# Fitting a helical minibinder to a grapevine protease domain

A surface that mixes charged side chains with hydrophobic patches sets a binder two tasks: it must cover the greasy parts while leaving every charge either paired or in water. That is the problem posed here by a ubiquitin-like protease family profile domain-containing protein from Vitis.

Target sequence: MFVRDVFNIDNPHVILPNVEDSHSLSTLESLVVAYVFDVSLDKSELLVNFQYEHANRADFLTLGPRQELLDVIINVFACKLNNFENKFKGIWPTRCYLPTTFAQIILHGGRKLATATKMFTHIIKHMDEMNDCDKLYIPMHDACSDHWYLCVINLHQRIIHILDSLPSIERDDMRTSSVRTMVEECAHFFNLNGHLKNLSSVPIERPTWVDVQANGWDCGVHVINHMRRSDFMDSSSTPSHWDSTAIRHKLAIELLLDDENSEKAIILDKVQNHAKIKRRRV

Starting binder, 93 residues: DDDDDDNRRAFRKLMEKLKKKMKRFMEHMGSKFKRFMERFKRRFNRDDDDGDDKDDLKEELEFFLEFFLLRLLIRLRSFKFQFEEAMLRFQRR

Computed backbone of the complex, before any changes:
Amino acid sequence: MFVRDVFNIDNPHVILPNVEDSHSLSTLESLVVAYVFDVSLDKSELLVNFQYEHANRADFLTLGPRQELLDVIINVFACKLNNFENKFKGIWPTRCYLPTTFAQIILHGGRKLATATKMFTHIIKHMDEMNDCDKLYIPMHDACSDHWYLCVINLHQRIIHILDSLPSIERDDMRTSSVRTMVEECAHFFNLNGHLKNLSSVPIERPTWVDVQANGWDCGVHVINHMRRSDFMDSSSTPSHWDSTAIRHKLAIELLLDDENSEKAIILDKVQNHAKIKRRRV
Amino acid sequence: DDDDDDNRRAFRKLMEKLKKKMKRFMEHMGSKFKRFMERFKRRFNRDDDDGDDKDDLKEELEFFLEFFLLRLLIRLRSFKFQFEEAMLRFQRR
């Protein structure tokens, strides 16, 4: 592509946004986005309902452009990913995705650990989870900077990765220390035979392939993207173009249209009705 | 003095951001409480008079309330950290 070709109005590579490309939304997907992010609609309307996590329109508005994600969005996405992993339980080693409260309770709930243990046992029992896992995905929150990052414990390879899209000279040591503390408490908390024993000696590494966020609002989106990243993806490649708005729209669509979302059928009816009303307003 | 005006404006913007985050969190916690109570009422009103079912319901309610309160406490501590950091930055300028 030459500069001359880019500025040619007849050049097929200079195309209006409504022309199909690999990242364009289908008609249904566009209608879903229009419905979800319509600020004139009831913000308390339930849009996603999974067994243990739910999200309303107010929560989904944090997936809007330039918004910092509410932890709820990370939690419903973790639920979605666990539901997918449950399809393969007993067939091959799976991934376990923990809620945002897991690390927070371990790091900050200390004197109430016995109560927290009961709560996590209840949650994990319904996730059908830890004895069959290859990897644990644990969202981490740095409260001082209000920053989301991700801890991935690879149980078979015996390595811990910190996936942090905004590394910070001021905070990195504290974030690594928080991960070490959380991992050491996991061994006590789960009392799992074999898998979590001796984690105190497991190295913690920060892989070099992790994208660095260019803005102050996408850290939660990077966490979700890392949680769903394929094990077989080329970890050495330069990341594709980061289109924050497009990624956020795709995440919202993935959550609403998930087959495990009990609100899906109701919401799709409302999406169609919303589209009819908008056409009449012209 | 112009630096003082800019510092004050940045502080106000950060405070409004923190208020918005807390409001969204409290709204979500209210929704979570409502959803739990709807499920709890459904199970409590079943025709099954098995006493073990009632003991299970009591245990679930206790666990929910403990988790609900602990999550509130953790979020309040996080909000406090963010507020204190904002105050330190404002005072240094």

All structures and all changes in binding described here come from computation, not experiment. Each mutant is made from, and compared with, the best design so far, called the reference. The first reference is the starting binder, which cannot be placed reliably on the target.

## 1. R24K+E27P+L73F+R77Y

R24K+E27P+L73F+R77Y is expected to hurt binding. Neither design has a trustworthy position on the target, so contacts cannot explain this. Proline may disturb the binder's first helix, but its effect is inseparable from those of Lys24 and the two new aromatic rings in the second helix.

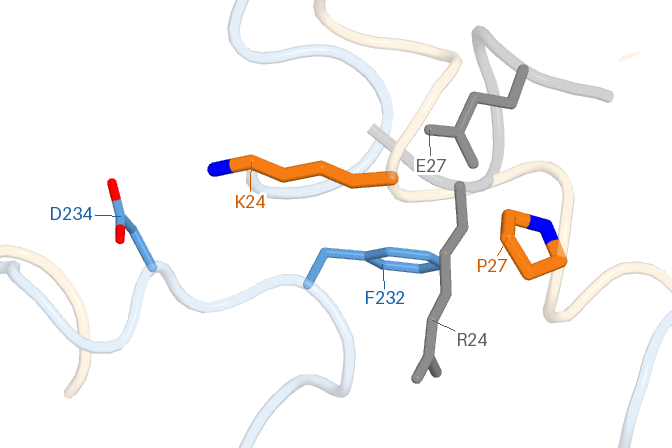
R24K and E27P with target Phe232 and Asp234, the old binder laid onto the new pose; old side chains are gray, new ones orange and target residues blue. Dashes in these pictures mark polar contacts in a single prediction; some don't hold up in repeat predictions, and the text doesn't count them.

## 2. K17Y+R24K+E66Q+F67Y

K17Y+R24K+E66Q+F67Y gives a predicted loss. It removes a charge from each binder helix and adds a hydroxyl to the ring at position 67. The binding mode remains uncertain, as does the cause.

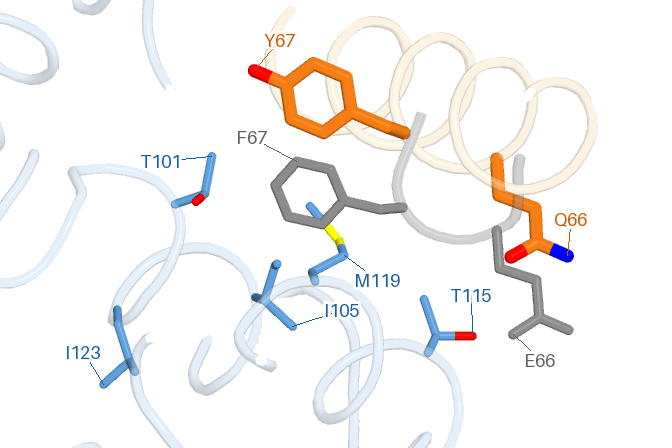
F67Y and E66Q with target Thr101, Ile105, Thr115, Met119 and Ile123.

## 3. R75E

On its own, R75E is predicted to destabilize the complex. This charge reversal hints that an acid is unwelcome at this point in the binder's second helix, although no partner can yet be assigned.

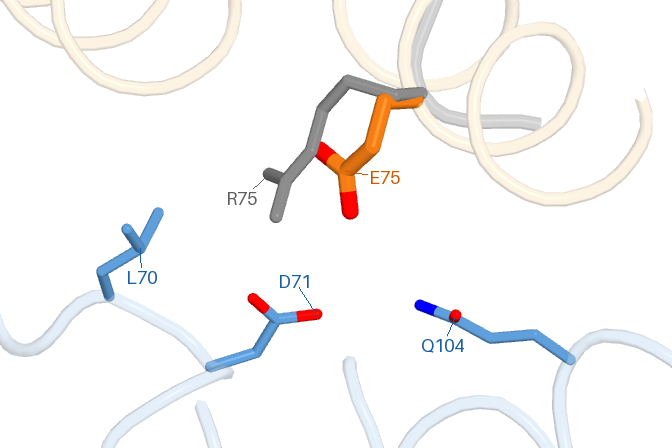
R75E with target Leu70, Asp71 and Gln104.

## 4. K20E+K21L+F63L+F67Q

The K20E+K21L+F63L+F67Q mutant is expected to be a weaker binder. Its first helix gives up two lysines and its second two aromatic rings. Without a dependable placement, the loss cannot be traced further.

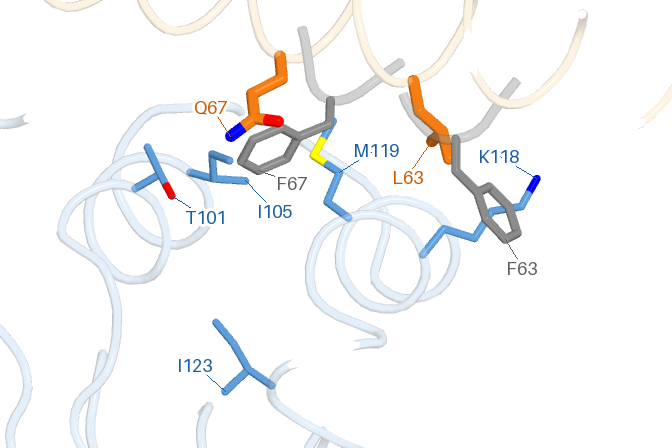
F67Q and F63L with target Thr101, Ile105, Lys118, Met119 and Ile123.

## 5. K20Q+R75E

K20Q+R75E is expected to hurt. Neutralizing a first-helix lysine does not rescue the charge reversal or settle how the binder sits. The starting design is still the reference.

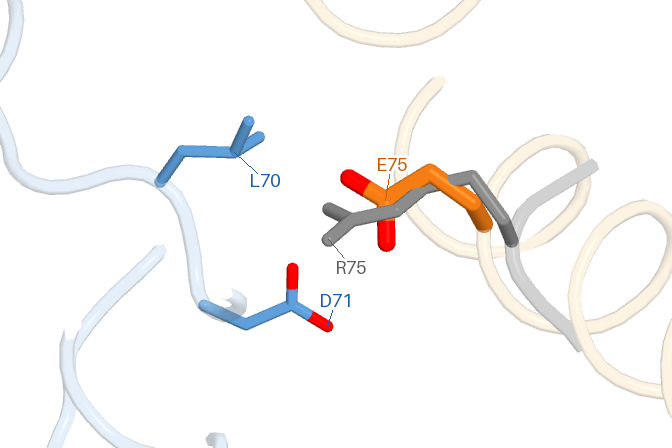
R75E with target Leu70 and Asp71.

## 6. R35L+D49G+L73E+R75K

R35L+D49G+L73E+R75K is predicted to stabilize the complex, and a well-defined interface appears. On the binder's first helix, Leu35 rests against target Leu46 and His54, a patch that plausibly suits leucine better than charged arginine. On the second, Glu73 forms a salt bridge with target Lys112, and Lys75 another with target Asp71. Binder Gly49, in a loop, makes no lasting contact.

Target Asp71 may explain why glutamate fared badly at binder position 75, since like charges repel. The original arginine was also positive, however, and no single replacement can take the credit. All four enter the new reference.

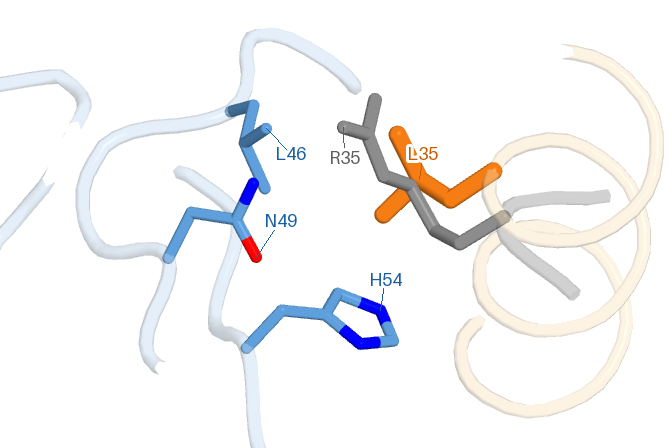
R35L with target Leu46, Asn49 and His54.

## 7. F67M

F67M leaves predicted binding about the same. Binder Phe67 lies against target Met119, whereas methionine only grazes it, and binder Phe63 loses its own contact with that residue. The second helix seems to tolerate some loosening here. The reference keeps Phe67.

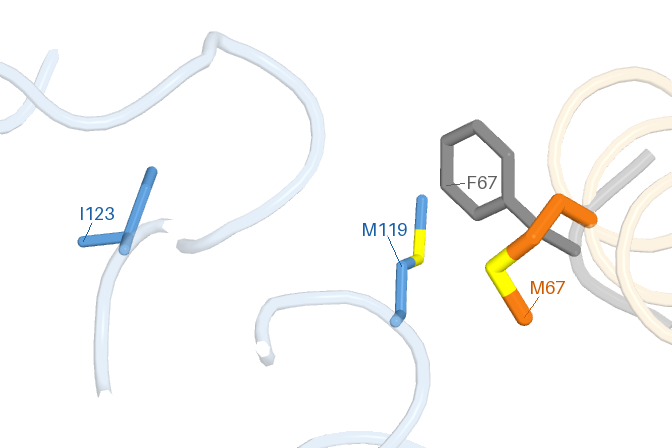
F67M with target Met119 and Ile123.

## 8. F25W

F25W brings a predicted gain. In the binder's first helix, Phe25 has no consistent partner, while Trp25 reaches target Leu70. The larger ring probably spans a gap and buries hydrophobic surface. This replacement is carried forward.

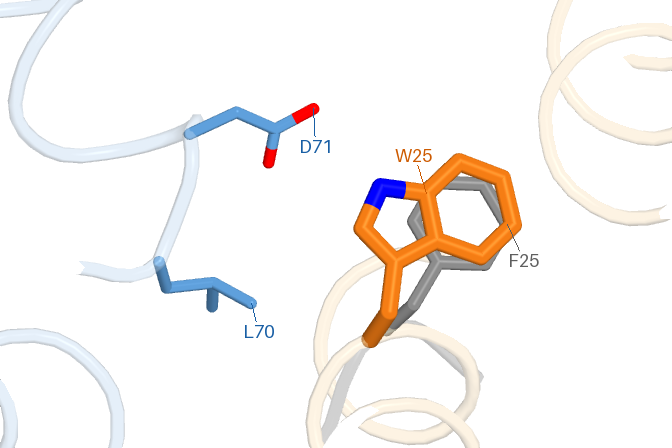
F25W with target Leu70 and Asp71.

## 9. F63Y+F67W

F63Y+F67W is predicted to destabilize the complex. Binder Phe63 nestles against target Lys118, Met119 and His122, but tyrosine merely brushes Lys118. Binder Trp67 keeps the contact with target Met119 and loses that with Ile123.

Elsewhere, binder His28, Arg71 and Glu73 part from target Asp59, Thr101 and Lys112, respectively, though binder Arg39 gains a hydrogen bond to target Asn49. The bulkier pair may fit poorly in a patch that is already filled.

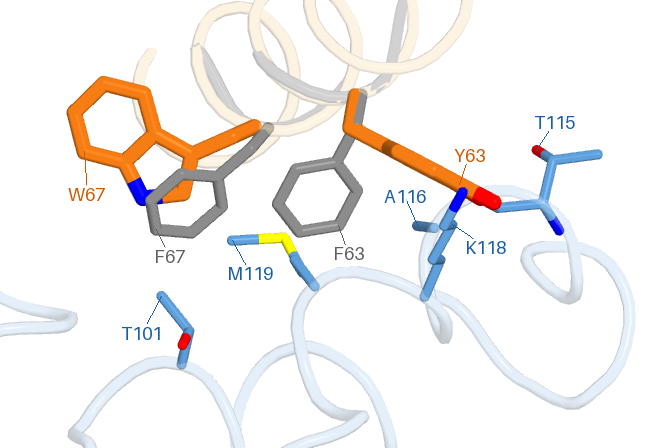
F63Y and F67W with target Thr101, Thr115, Ala116, Lys118 and Met119, the old binder laid onto the new pose.

## 10. K17E+F67M

With K17E+F67M, the design is expected to be a weaker binder. Binder Lys17, in the first helix, forms a salt bridge with target Glu68; glutamate loses it and may be repelled. The binder shifts: its Lys21 no longer lies against Glu68, and its His28 loses a hydrogen bond to target Asp59.

Binder Met67 keeps target Met119 and trades Ile123 for Thr101 and Ile105. Since F67M alone was about neutral in an earlier reference, the charge reversal is the likelier cause. Neither replacement is kept.

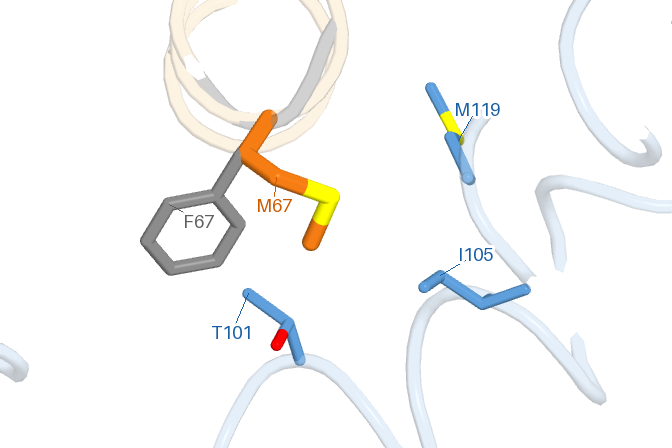
F67M with target Thr101, Ile105 and Met119, the old binder laid onto the new pose.

## 11. K75P+E85L

K75P+E85L produces a large predicted loss. Proline removes the salt bridge from binder Lys75 to target Asp71 and, lacking a backbone amide hydrogen, may distort the second helix. Further along, binder Gln82 leaves target Ala143. Binder Leu85 touches target Cys144 as glutamate did, so suspicion falls on the proline, though it is not tested alone.

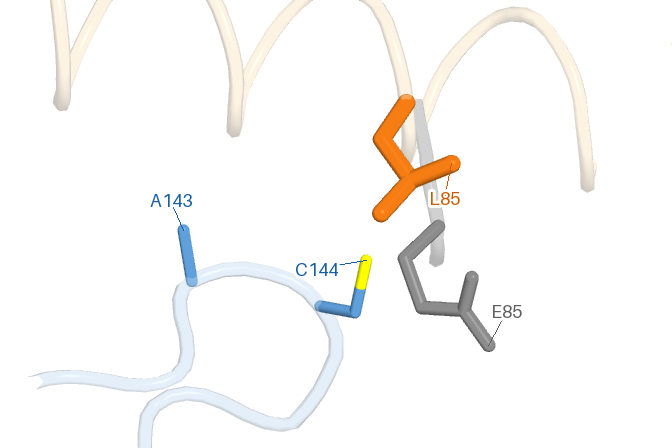
E85L with target Ala143 and Cys144.

## 12. E73Q

E73Q is expected to hurt. Binder Glu73 pairs with target Lys112, while glutamine finds no stable partner. The two side chains are nearly the same size, which suggests that the charge is what matters.

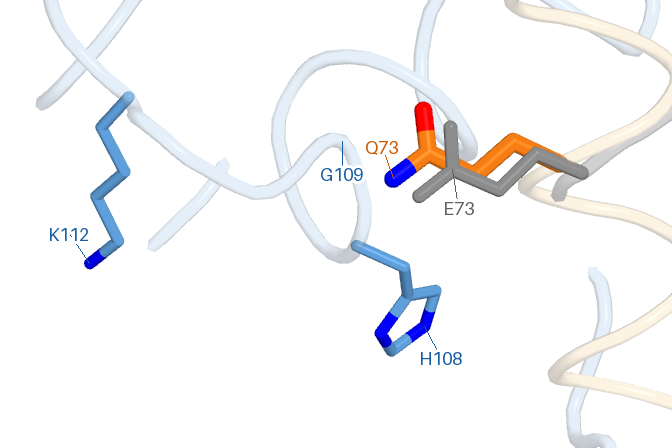
E73Q with target His108, Gly109 and Lys112.

## 13. L72I+F81I

Together, L72I+F81I are expected to help. In the binder's second helix, Phe81 touches only target Ala143, whereas Ile81 also meets Cys144, perhaps because a compact, branched side chain fits this loop more closely. Binder Arg39 gains a hydrogen bond to target Asn49.

Binder position 72 has no persistent target contact before or after, but could contribute indirectly. Both replacements join the reference.

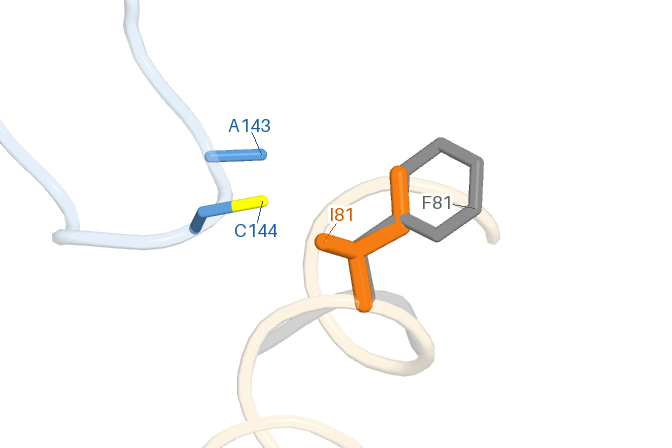
F81I with target Ala143 and Cys144.

## 14. K54R+E85Q

K54R+E85Q makes little predicted difference. In the binder's second helix, neither residue at position 54 engages the target steadily, and Gln85 touches target Cys144 as Glu85 does. That contact apparently needs no charge. The reference stands.

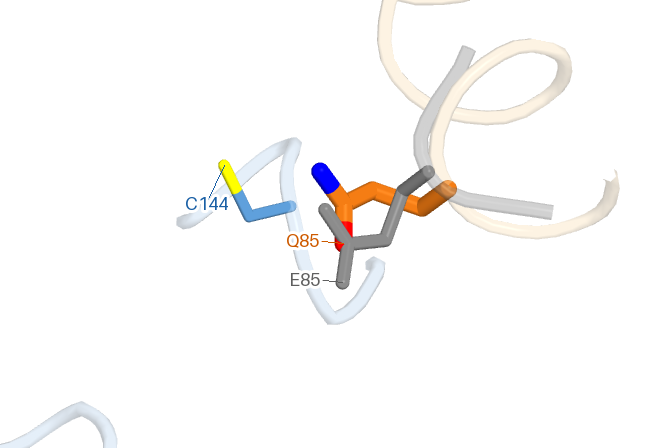
E85Q with target Cys144.

## The resulting design

The best design is mutant 13, which carries F25W+R35L+D49G+L72I+L73E+R75K+F81I and is expected to be a far stronger binder than the start.

Its sequence: DDDDDDNRRAFRKLMEKLKKKMKRWMEHMGSKFKLFMERFKRRFNRDDGDGDDKDDLKEELEFFLEFFLLRIEIKLRSFKIQFEEAMLRFQRR

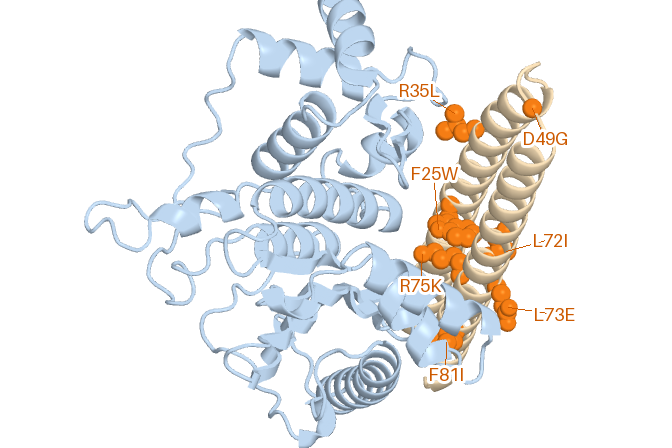
The whole final complex, with the target pale blue, the binder pale orange and side chains that differ from the start as orange spheres.

## What this target wants from a binder

On the binder's first helix, the predictions favor positive charge followed by hydrophobic packing. In the confidently modelled final complex, binder Lys17 and Lys21 pair with target Glu68, and Lys21 also with Asp146. Binder Trp25, the only replacement expected to help when tested alone, covers target Leu70 and hydrogen-bonds to Asp71. Binder His28, Ser31, Lys32 and Leu35 gather around target His54.

On the second helix, they favor phenylalanines at 63 and 67 against target His122 and Met119, with methionine tolerated at 67. Binder Leu70 and Ile74 cover target Ile105, and binder Ile81 fits target Ala143 and Cys144. Complementary charges flank this packing: binder Glu66 meets target Lys118, and binder Lys75 meets target Asp71. An acid is preferred at binder position 73, although its modelled target partner changes from Lys112 to His108 in the final complex.

The predictions argue against acids at binder positions 17 and 75, neutralizing 73, and enlarging 63 and 67 together. Helical prolines also look unfavorable, though both were tested only alongside other replacements.